Q: The target is a MobA-like NTP transferase domain-containing protein, with this sequence: MIIIMAGGKSSRMGREKPVLKIAGKEMLLWVYEQAEAVGEVLVALSRHTPRTRELCLREGIEFVDTPGRGYVKDVQWLLREFGPFISLSSDIPFVKSSDIYSLLKEFDGKVSLTGVLPLEVVPKDLTPYSYMGYAIVGINGVAKEGEKFFVFSNPLLALNVNTPRELELAKRVAEIIRVRGIR

The starting nanobody is: QWQLVESGGGLVQAGGSLRLSCTASGRDSSLLSMGWYRQTAGNEREWVAVILRNGRTYYADSVKGRFTISRDNAKNTVYLQMNSLKPEDTAVYYCAARPKYGRTGGSRSGFESWGQGTPVTVSS

Here is the predicted structure of the unmutated complex.
């Protein structure tokens, strides 16, 4: 099971981040469409995300309401309700199905996997949270115990959309992808 | 491919009831997230009721307590029981479905299939 974490407060953006549009499509849909090609997908919402819930209902996207008590508590609640799962952040619009699948293949449901990207491949104008020479990215395997790193190779995973500047960068990246996708 | 076939619309007096049906052909409805949507002239299509693959149901505030969505897997059919109908419920009602898994590629975004619509008119 893949769970997209979309139930957080959007204090830095002043609006619910998952419904912000990138090249005419909501950020949640960028992530959801890649995830649904891999496996069963559930969107985790909360009392803080009424506009994102409306998007899910309008699109027929399956969701669950979490207690809305913060990321860590909501992840623990989901783990109790559904067992081990792949978590995705809703703010990584350039995630690929192949990225998600590569972690899924390594996830045994017993040991948690923290998705990381080597800092040397992170674009210089981004400042992700880092640990031991890695950027922490928003793709994880959630289990009861353990912790291992899983190393990704897609540098676009370093673009987490948390600020207006990052949203504008994401819009530019999306335009480049659209032009190239024409063939 | 697979299709959605809608039925059950018509003319009814205020306070009356109608039952809409949506039958999925070529797909198992238990593997679908399905919903009823409605549209009035000059307005965007709005969601009315949704039944998710896990069986959870959701209703627009305007229809809560009056409308019930249900699924009959043996008949591959989703129903909308509409009770205590009001003139404001007058619209074209559409059934839509999303399969459990889809391929990426832009064309798979949103609901995969829509019915052609069934008109409902509620007279005062």
């Amino acid at each position: 099971m893949i769970i997209i974490m979309a139930g957080g407060k959007s204090s830095r953006m002043g609006r619910e981040k998952p419904v912000l549009k990138i090249a005419g499509k909501e950020m949640l849909l960028w992530v959801y469409e890649q995830a649904e090609a891999v496996g069963e997908v559930l969107v985790a919402l909360s009392r803080h995300t009424p506009r994102t819930r409306e998007l899910c209902l309008r699109e027929g996207i399956e969701f669950v309401d979490t207690p809305g008590r913060g990321y860590v508590k909501d992840v623990q609640w989901l783990l109790r309700e559904f067992g081990p799962f792949i978590s995705l952040s809703s703010d990584i619009p350039f995630v690929k199905s192949s990225d998600i699948y590569s972690l899924l293949k390594e996830f045994d449901g017993k040991v948690s996997l923290t998705g990381v990207l080597p800092l040397e491949v992170v674009p210089k104008d981004l400042t992700p949270y880092s640990y031991m020479g890695y950027a922490i990215v928003g793709i994880n395997g959630v289990a009861k115990e353990g912790e291992k790193f899983f190393v990704f190779s897609n540098p676009l995973l370093a673009l987490n959309v948390n600020t207006p500047r990052e949203l504008e960068l994401a819009k530019r990246v999306a335009e480049i992808i659209r032009v190239r996708g024409i063939r | 491919q697979w299709q959605l076939v809608e039925s059950g619309g018509g003319l009814v007096q205020a306070g009356g009831s109608l039952r809409l049906s949506c039958t999925a052909s070529g797909r198992d409805s238990s593997l679908l997230s399905m919903g009823w949507y409605r549209q009035t002239a000059g307005n965007e299509r709005e969601w009315v009721a949704v039944i998710l693959r896990n069986g959870r149901t959701y209703y627009a505030d305007s229809v809560k307590g009056r409308f019930t969505i249900s699924r009959d897997n043996a008949k591959n059919t989703v129903y909308l029981q509409m009770n205590s109908l009001k003139p404001e419920d007058t619209a074209v009602y559409y059934c839509a479905a999303r399969p459990k898994y889809g391929r990426t590629g832009g064309s798979r975004s949103g609901f995969e299939s829509w019915g052609q619509g069934t008109p409902v008119t509620v007279s005062s």

A: All structures and binding effects here are computed predictions, not measurements.

Q: With each chain numbered sequentially, what does L32F do in the binder's CDR1?

A: L32 has no steady contact with the target. The variant is predicted to bind worse than the starting design, which remains the baseline. It cannot be placed reliably on the target, so the contacts offer no explanation.

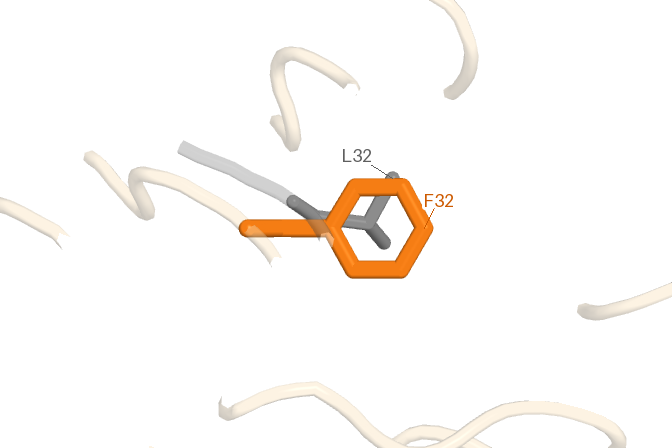
L32F is shown with the old side chain gray and the new one orange; target residues, blue in close-ups, are too distant to appear here. Dashes in these pictures mark polar contacts in a single prediction; a bond that most other predictions lack is treated as absent in the text.

Q: What about V50Y in CDR2, together with Y101R and F111D in CDR3?

A: V50 rests against target L57, Y101 against target G39 and E40, and F111 against target E59 and G60. This combination is predicted to bind worse. Its position on the target is uncertain, and no single change can be blamed.

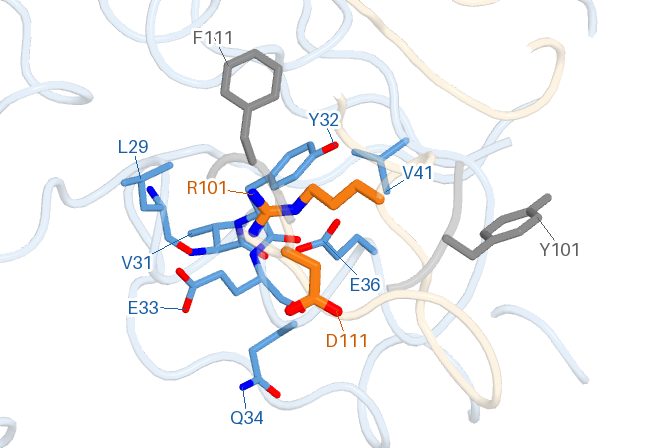
Y101R and F111D are laid onto the baseline's pose, near target residues including Y32, E33 and E36.

Q: And V50F alone?

A: This replaces the valine touching target L57. The variant is predicted to bind worse, with no dependable binding arrangement. A phenyl ring may be too bulky for the space beside that leucine.

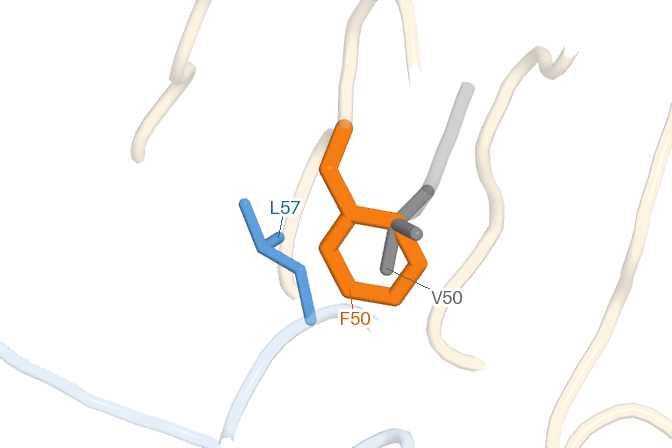
V50F is shown beside target L57.

Q: How does R98E in CDR3 fare?

A: R98 forms a salt bridge with target E36, hydrogen-bonds to the backbone of target E59 and lies against target G60. With glutamate there, the nanobody is predicted to bind worse and has no clear placement. Reversing the charge probably turns attraction to E36 into repulsion, while also removing a hydrogen-bond donor.

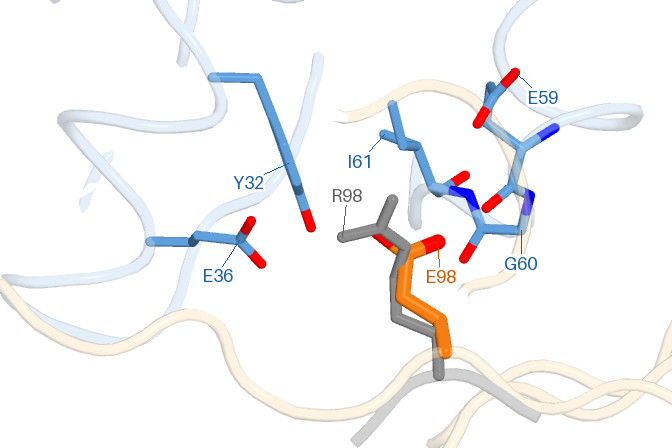
R98E is laid onto the baseline's pose, with target Y32, E36, E59, G60 and I61.

Q: Suppose V50I, R98K and F111Q come together?

A: On the target, V50 touches L57, R98 engages E36, E59 and G60, and F111 meets E59 and G60. The variant is predicted to bind worse, and no trustworthy pose emerges. Lysine keeps the charge but may not reproduce arginine's hydrogen bonds, although either accompanying change could also be responsible.

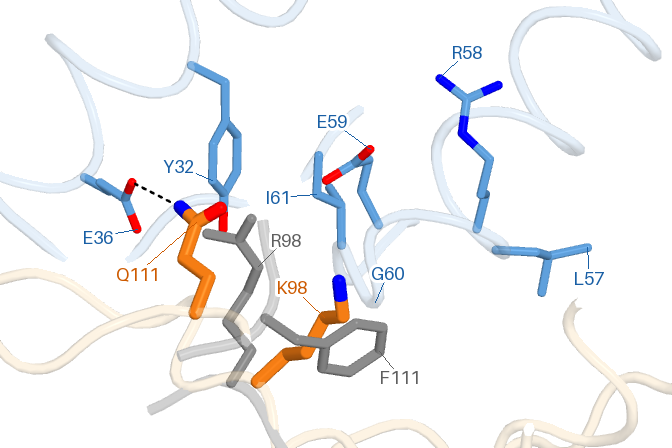
R98K and F111Q appear with target Y32, E36 and the stretch from L57 to I61.

Q: What happens with V50L plus S109R and G110N in CDR3?

A: V50 contacts target L57, S109 has no consistent partner, and G110 only grazes target E59. The trio is predicted to bind worse, without a reliable pose, so the baseline stays. Crowding at position 50 would fit, since every replacement so far is larger than valine, but leucine's own effect is not isolated.

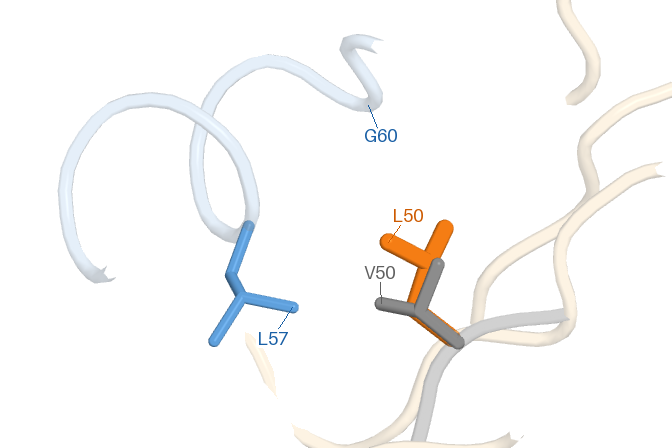
V50L is shown with target L57 and G60.

Q: What does E112I do in CDR3?

A: E112 makes no lasting contact with the target. This variant is predicted to bind far better and becomes the baseline. I112 itself only brushes target E59 and G60, but contacts appear elsewhere: binder L32 meets target E62, the backbone of binder S33 hydrogen-bonds to E62, and framework Y37 bonds to the backbone of target G60. Binder R53 loses its packing and salt bridge with E62, and binder F111 leaves E59. Removing a negative charge near the target's acidic E59 plausibly matters more than any contact isoleucine adds.

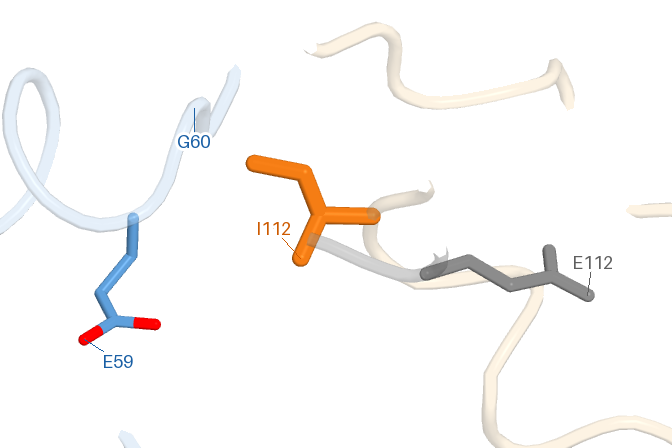
E112I is shown next to target E59 and G60.

Q: On that baseline, what about S33L in CDR1?

A: S33 hydrogen-bonds to the backbone of target G60 and, through its own backbone, to target E62. The leucine variant is predicted to bind better, so S33L joins E112I in the baseline. L33 keeps the backbone bond and packs against G60 and E62, while binder I112 settles onto G60. Glycine leaves the target's backbone exposed, and covering it with nonpolar side chains may be worth more than serine's lost hydrogen bond.

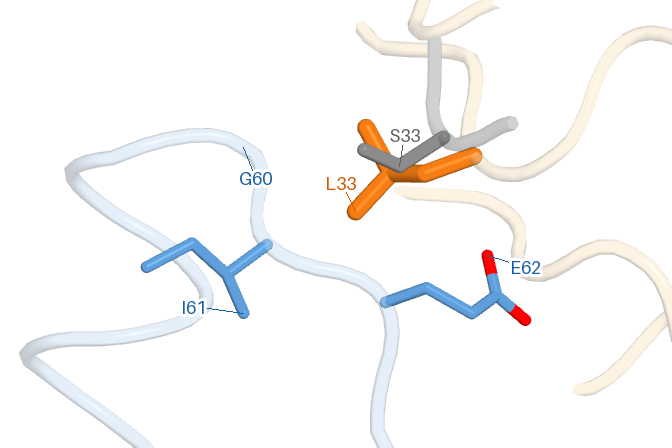
S33L is shown with target G60, I61 and E62.

Q: How does F111I compare?

A: In the current baseline, F111 leans on target E36. With isoleucine, the design is predicted to bind far worse. I111 scarcely reaches E36, binder L33 loses its backbone bond to target E62, and binder R98 and K100 stop packing against target Y32 and E40, respectively. Isoleucine branches close to the backbone, which may distort CDR3 and disturb these other contacts.

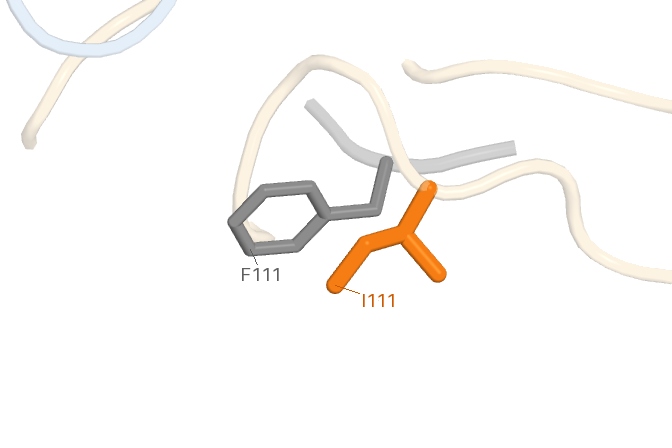
F111I is shown with the old binder laid onto the new pose and no target residue near enough to draw.

Q: And R98P?

A: R98 now packs against and hydrogen-bonds to target Y32, pairs with target E36, and bonds to the backbones of target E59 and G60. The variant is predicted to bind far worse. Proline hardly meets G60 and the pose shifts, costing binder Y37 its bond to G60, and binder K100 and F111 their packing. Proline has neither arginine's charge nor its hydrogen-bond donors, so a central anchor is probably lost.

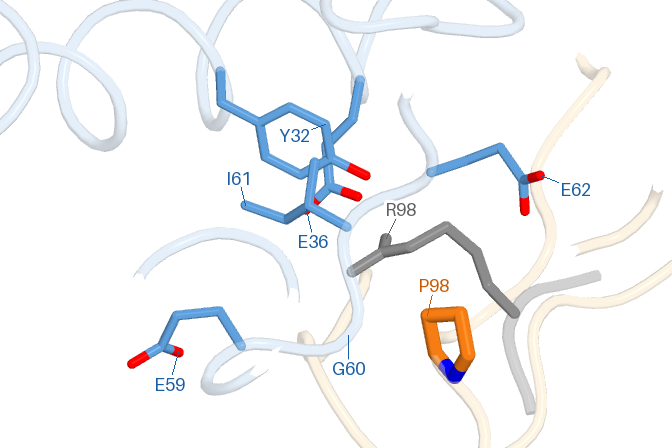
R98P appears with target Y32, E36 and E59 through E62.

Q: What comes of I112F?

A: I112 sits against target G60. Phenylalanine here is predicted to bind worse. The ring covers target E59 and G60, but the binder moves. Its R103 gains a salt bridge to target E36 and its F111 meets target Y32, while its Y37 loses the bond to G60, and its W47 and R98 lose packing against target R58 and Y32. The larger ring seems to push the binder out of a more favorable fit.

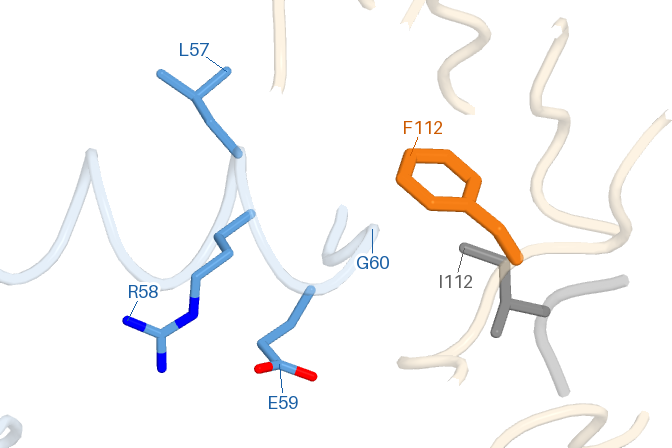
I112F is shown with target L57, R58, E59 and G60.

Q: What about Y58I in CDR2?

A: Y58 lies across the target's R53, L57 and F63. The variant is predicted to bind far worse, and its placement becomes uncertain. Isoleucine probably cannot span this patch as a broad aromatic ring does.

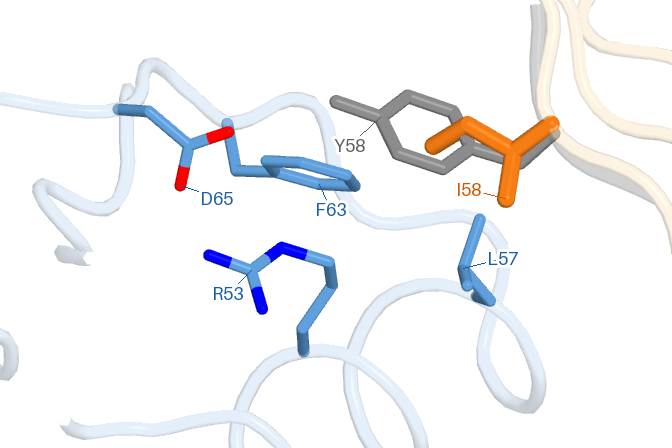
Y58I is laid onto the baseline's pose, beside target R53, L57, F63 and D65.

Q: How does V50F behave on this baseline?

A: V50 still touches target L57. Here the variant is predicted to bind far worse, again lacking a credible pose. A loss in both backgrounds supports the idea that this site has little spare room.

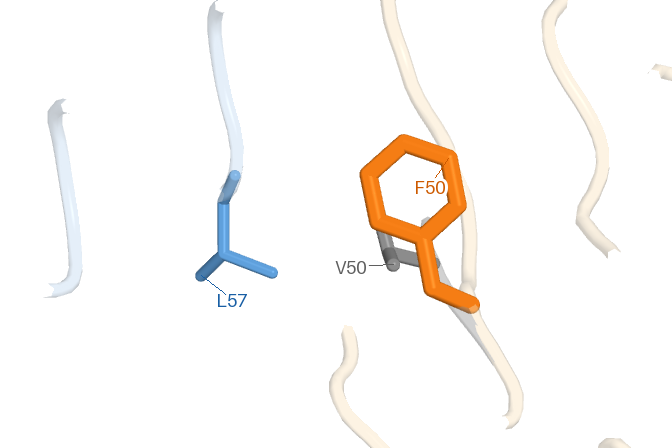
V50F is drawn with target L57.

Q: What does Y101M do?

A: Y101 lies along target V38, G39 and E40. With methionine, the nanobody is predicted to bind worse. M101 finds no steady partner and the pose shifts. Binder R53 gains packing against target E62 and binder G102 a backbone bond with G39, but binder L33 loses its G60 packing and E62 bond, and binder K100 its packing against E40. A slim, nonpolar chain may hold this edge of the site less well than tyrosine.

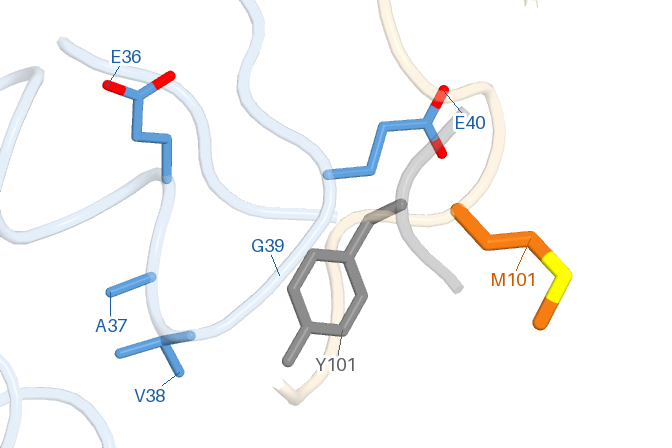
Y101M is shown along target E36 through E40.

Q: And R56Y in CDR2?

A: R56 forms a salt bridge with target D65 in this baseline. The tyrosine variant is predicted to bind far worse. Y56 makes no stable contact, the binder shifts, and its L33 bond to target E62 and R98 packing against target Y32 disappear. The charge pair likely helps orient this design.

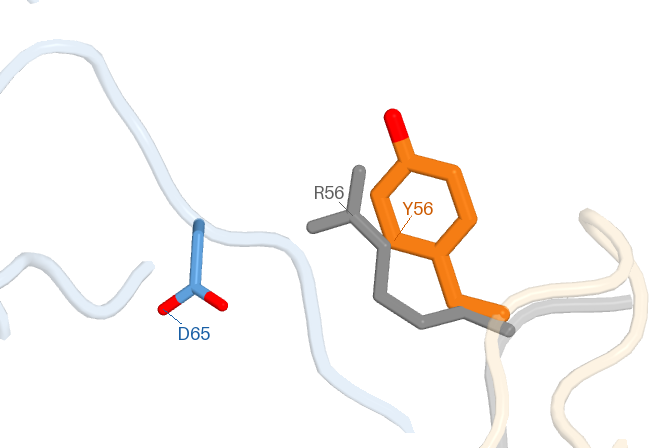
R56Y is shown beside target D65.

Q: What if R53S in CDR2 is combined with Y101R and F111G?

A: Binder R53 bonds through its backbone to target E62, Y101 contacts target V38, G39 and E40, and F111 touches target E36. The combination is predicted to bind better, and all three changes enter the baseline. S53 keeps the backbone bond and adds a side-chain bond to E62. R101 packs against G39 and E40 and bonds to the backbone of E36, which G111 only skims. Hydrogen-bond donors may suit these acidic patches, and glycine may let CDR3 relax where isoleucine does not, but no change can be credited alone.

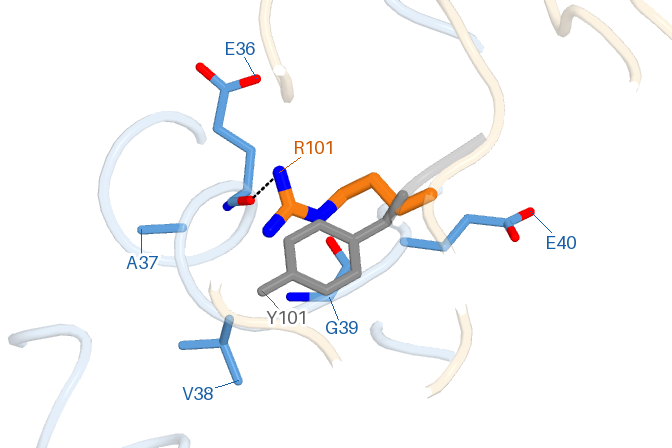
Y101R is shown with target E36, A37, V38, G39 and E40.

Q: How does Y58W fare?

A: Y58 still covers the target's R53, L57 and F63. The variant is predicted to bind about as well, and the baseline keeps tyrosine. W58 touches the same residues, suggesting that either aromatic face can serve.

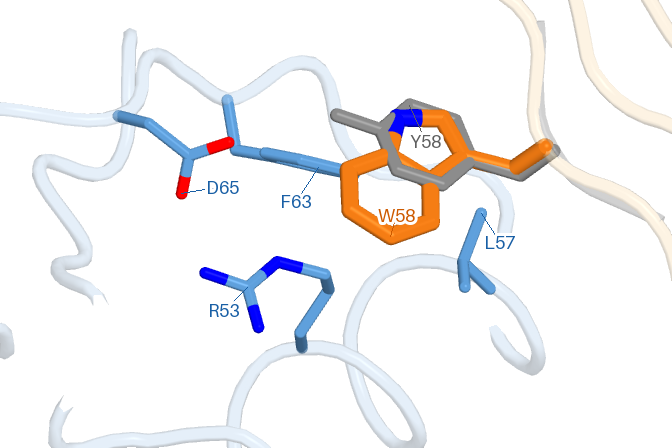
Y58W appears with target R53, L57, F63 and D65.

Q: What about L52F in CDR2?

A: L52 nestles against target E62 and F63. With phenylalanine, the design is predicted to bind worse. F52 keeps those partners, but binder V50 loses contact with target L57, and binder Y58 with target R53. The extra bulk may lift these neighbors off the surface.

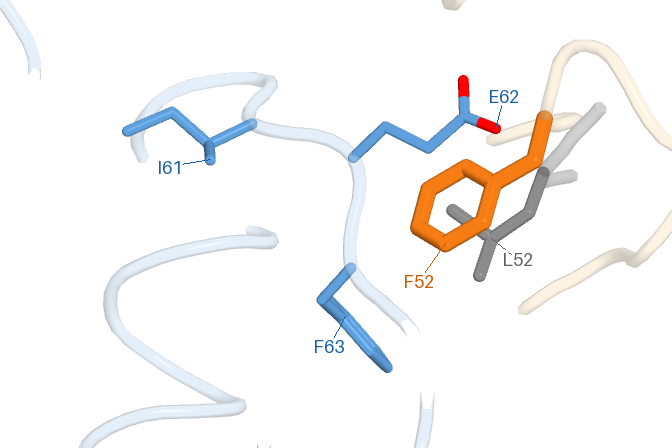
L52F is shown with target I61, E62 and F63.

Q: Which design ranks highest overall?

A: The one carrying S33L, R53S, Y101R, F111G and E112I. It is predicted to bind far better than the start, with a confidently modelled interface. Its sequence is: QWQLVESGGGLVQAGGSLRLSCTASGRDSSLLLMGWYRQTAGNEREWVAVILSNGRTYYADSVKGRFTISRDNAKNTVYLQMNSLKPEDTAVYYCAARPKRGRTGGSRSGGISWGQGTPVTVSS

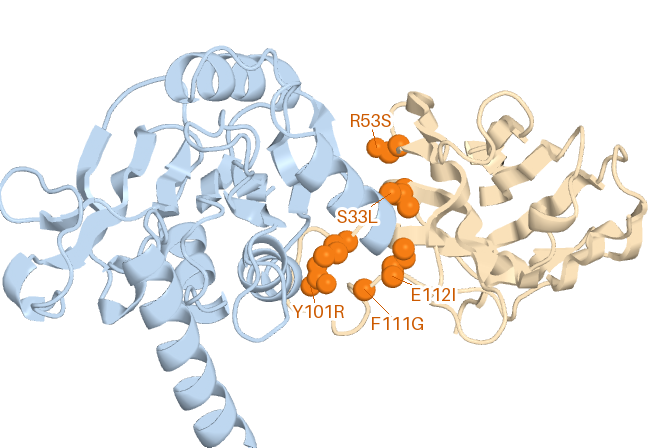
The whole final complex shows the target in pale blue, the binder in pale orange and the side chains that differ from the start as orange spheres.

Q: What does this target want from a binder?

A: The predictions favor hydrogen-bond donors and well-placed positive charge facing its acidic residues. Binder R98 links target Y32, E36 and the E59–G60 backbone, while binder K100 and R101 cover target E40. Tyrosine also makes contacts at 101, and R56 appears worth keeping, although its salt bridge is not among the final contacts. Around target E62, the favored design uses binder L32 for packing, and S53 and the L33 backbone for hydrogen bonds.

They also favor closely fitted nonpolar side chains: binder L33 and I112 over target G60, and V50, L52 and an aromatic residue at 58 over target L57 and F63. The framework contributes too, with Y37 bonding to the target's backbone and W47 lying on its helix at E54, L57 and R58.

The predictions argue against glutamate at binder positions 98 and 112, proline at 98, methionine at 101, tyrosine at 56, isoleucine at 58 or 111, and phenylalanine at 32, 50 or 52, or in place of I112. A larger side chain can keep its own contacts and still cost its neighbors theirs.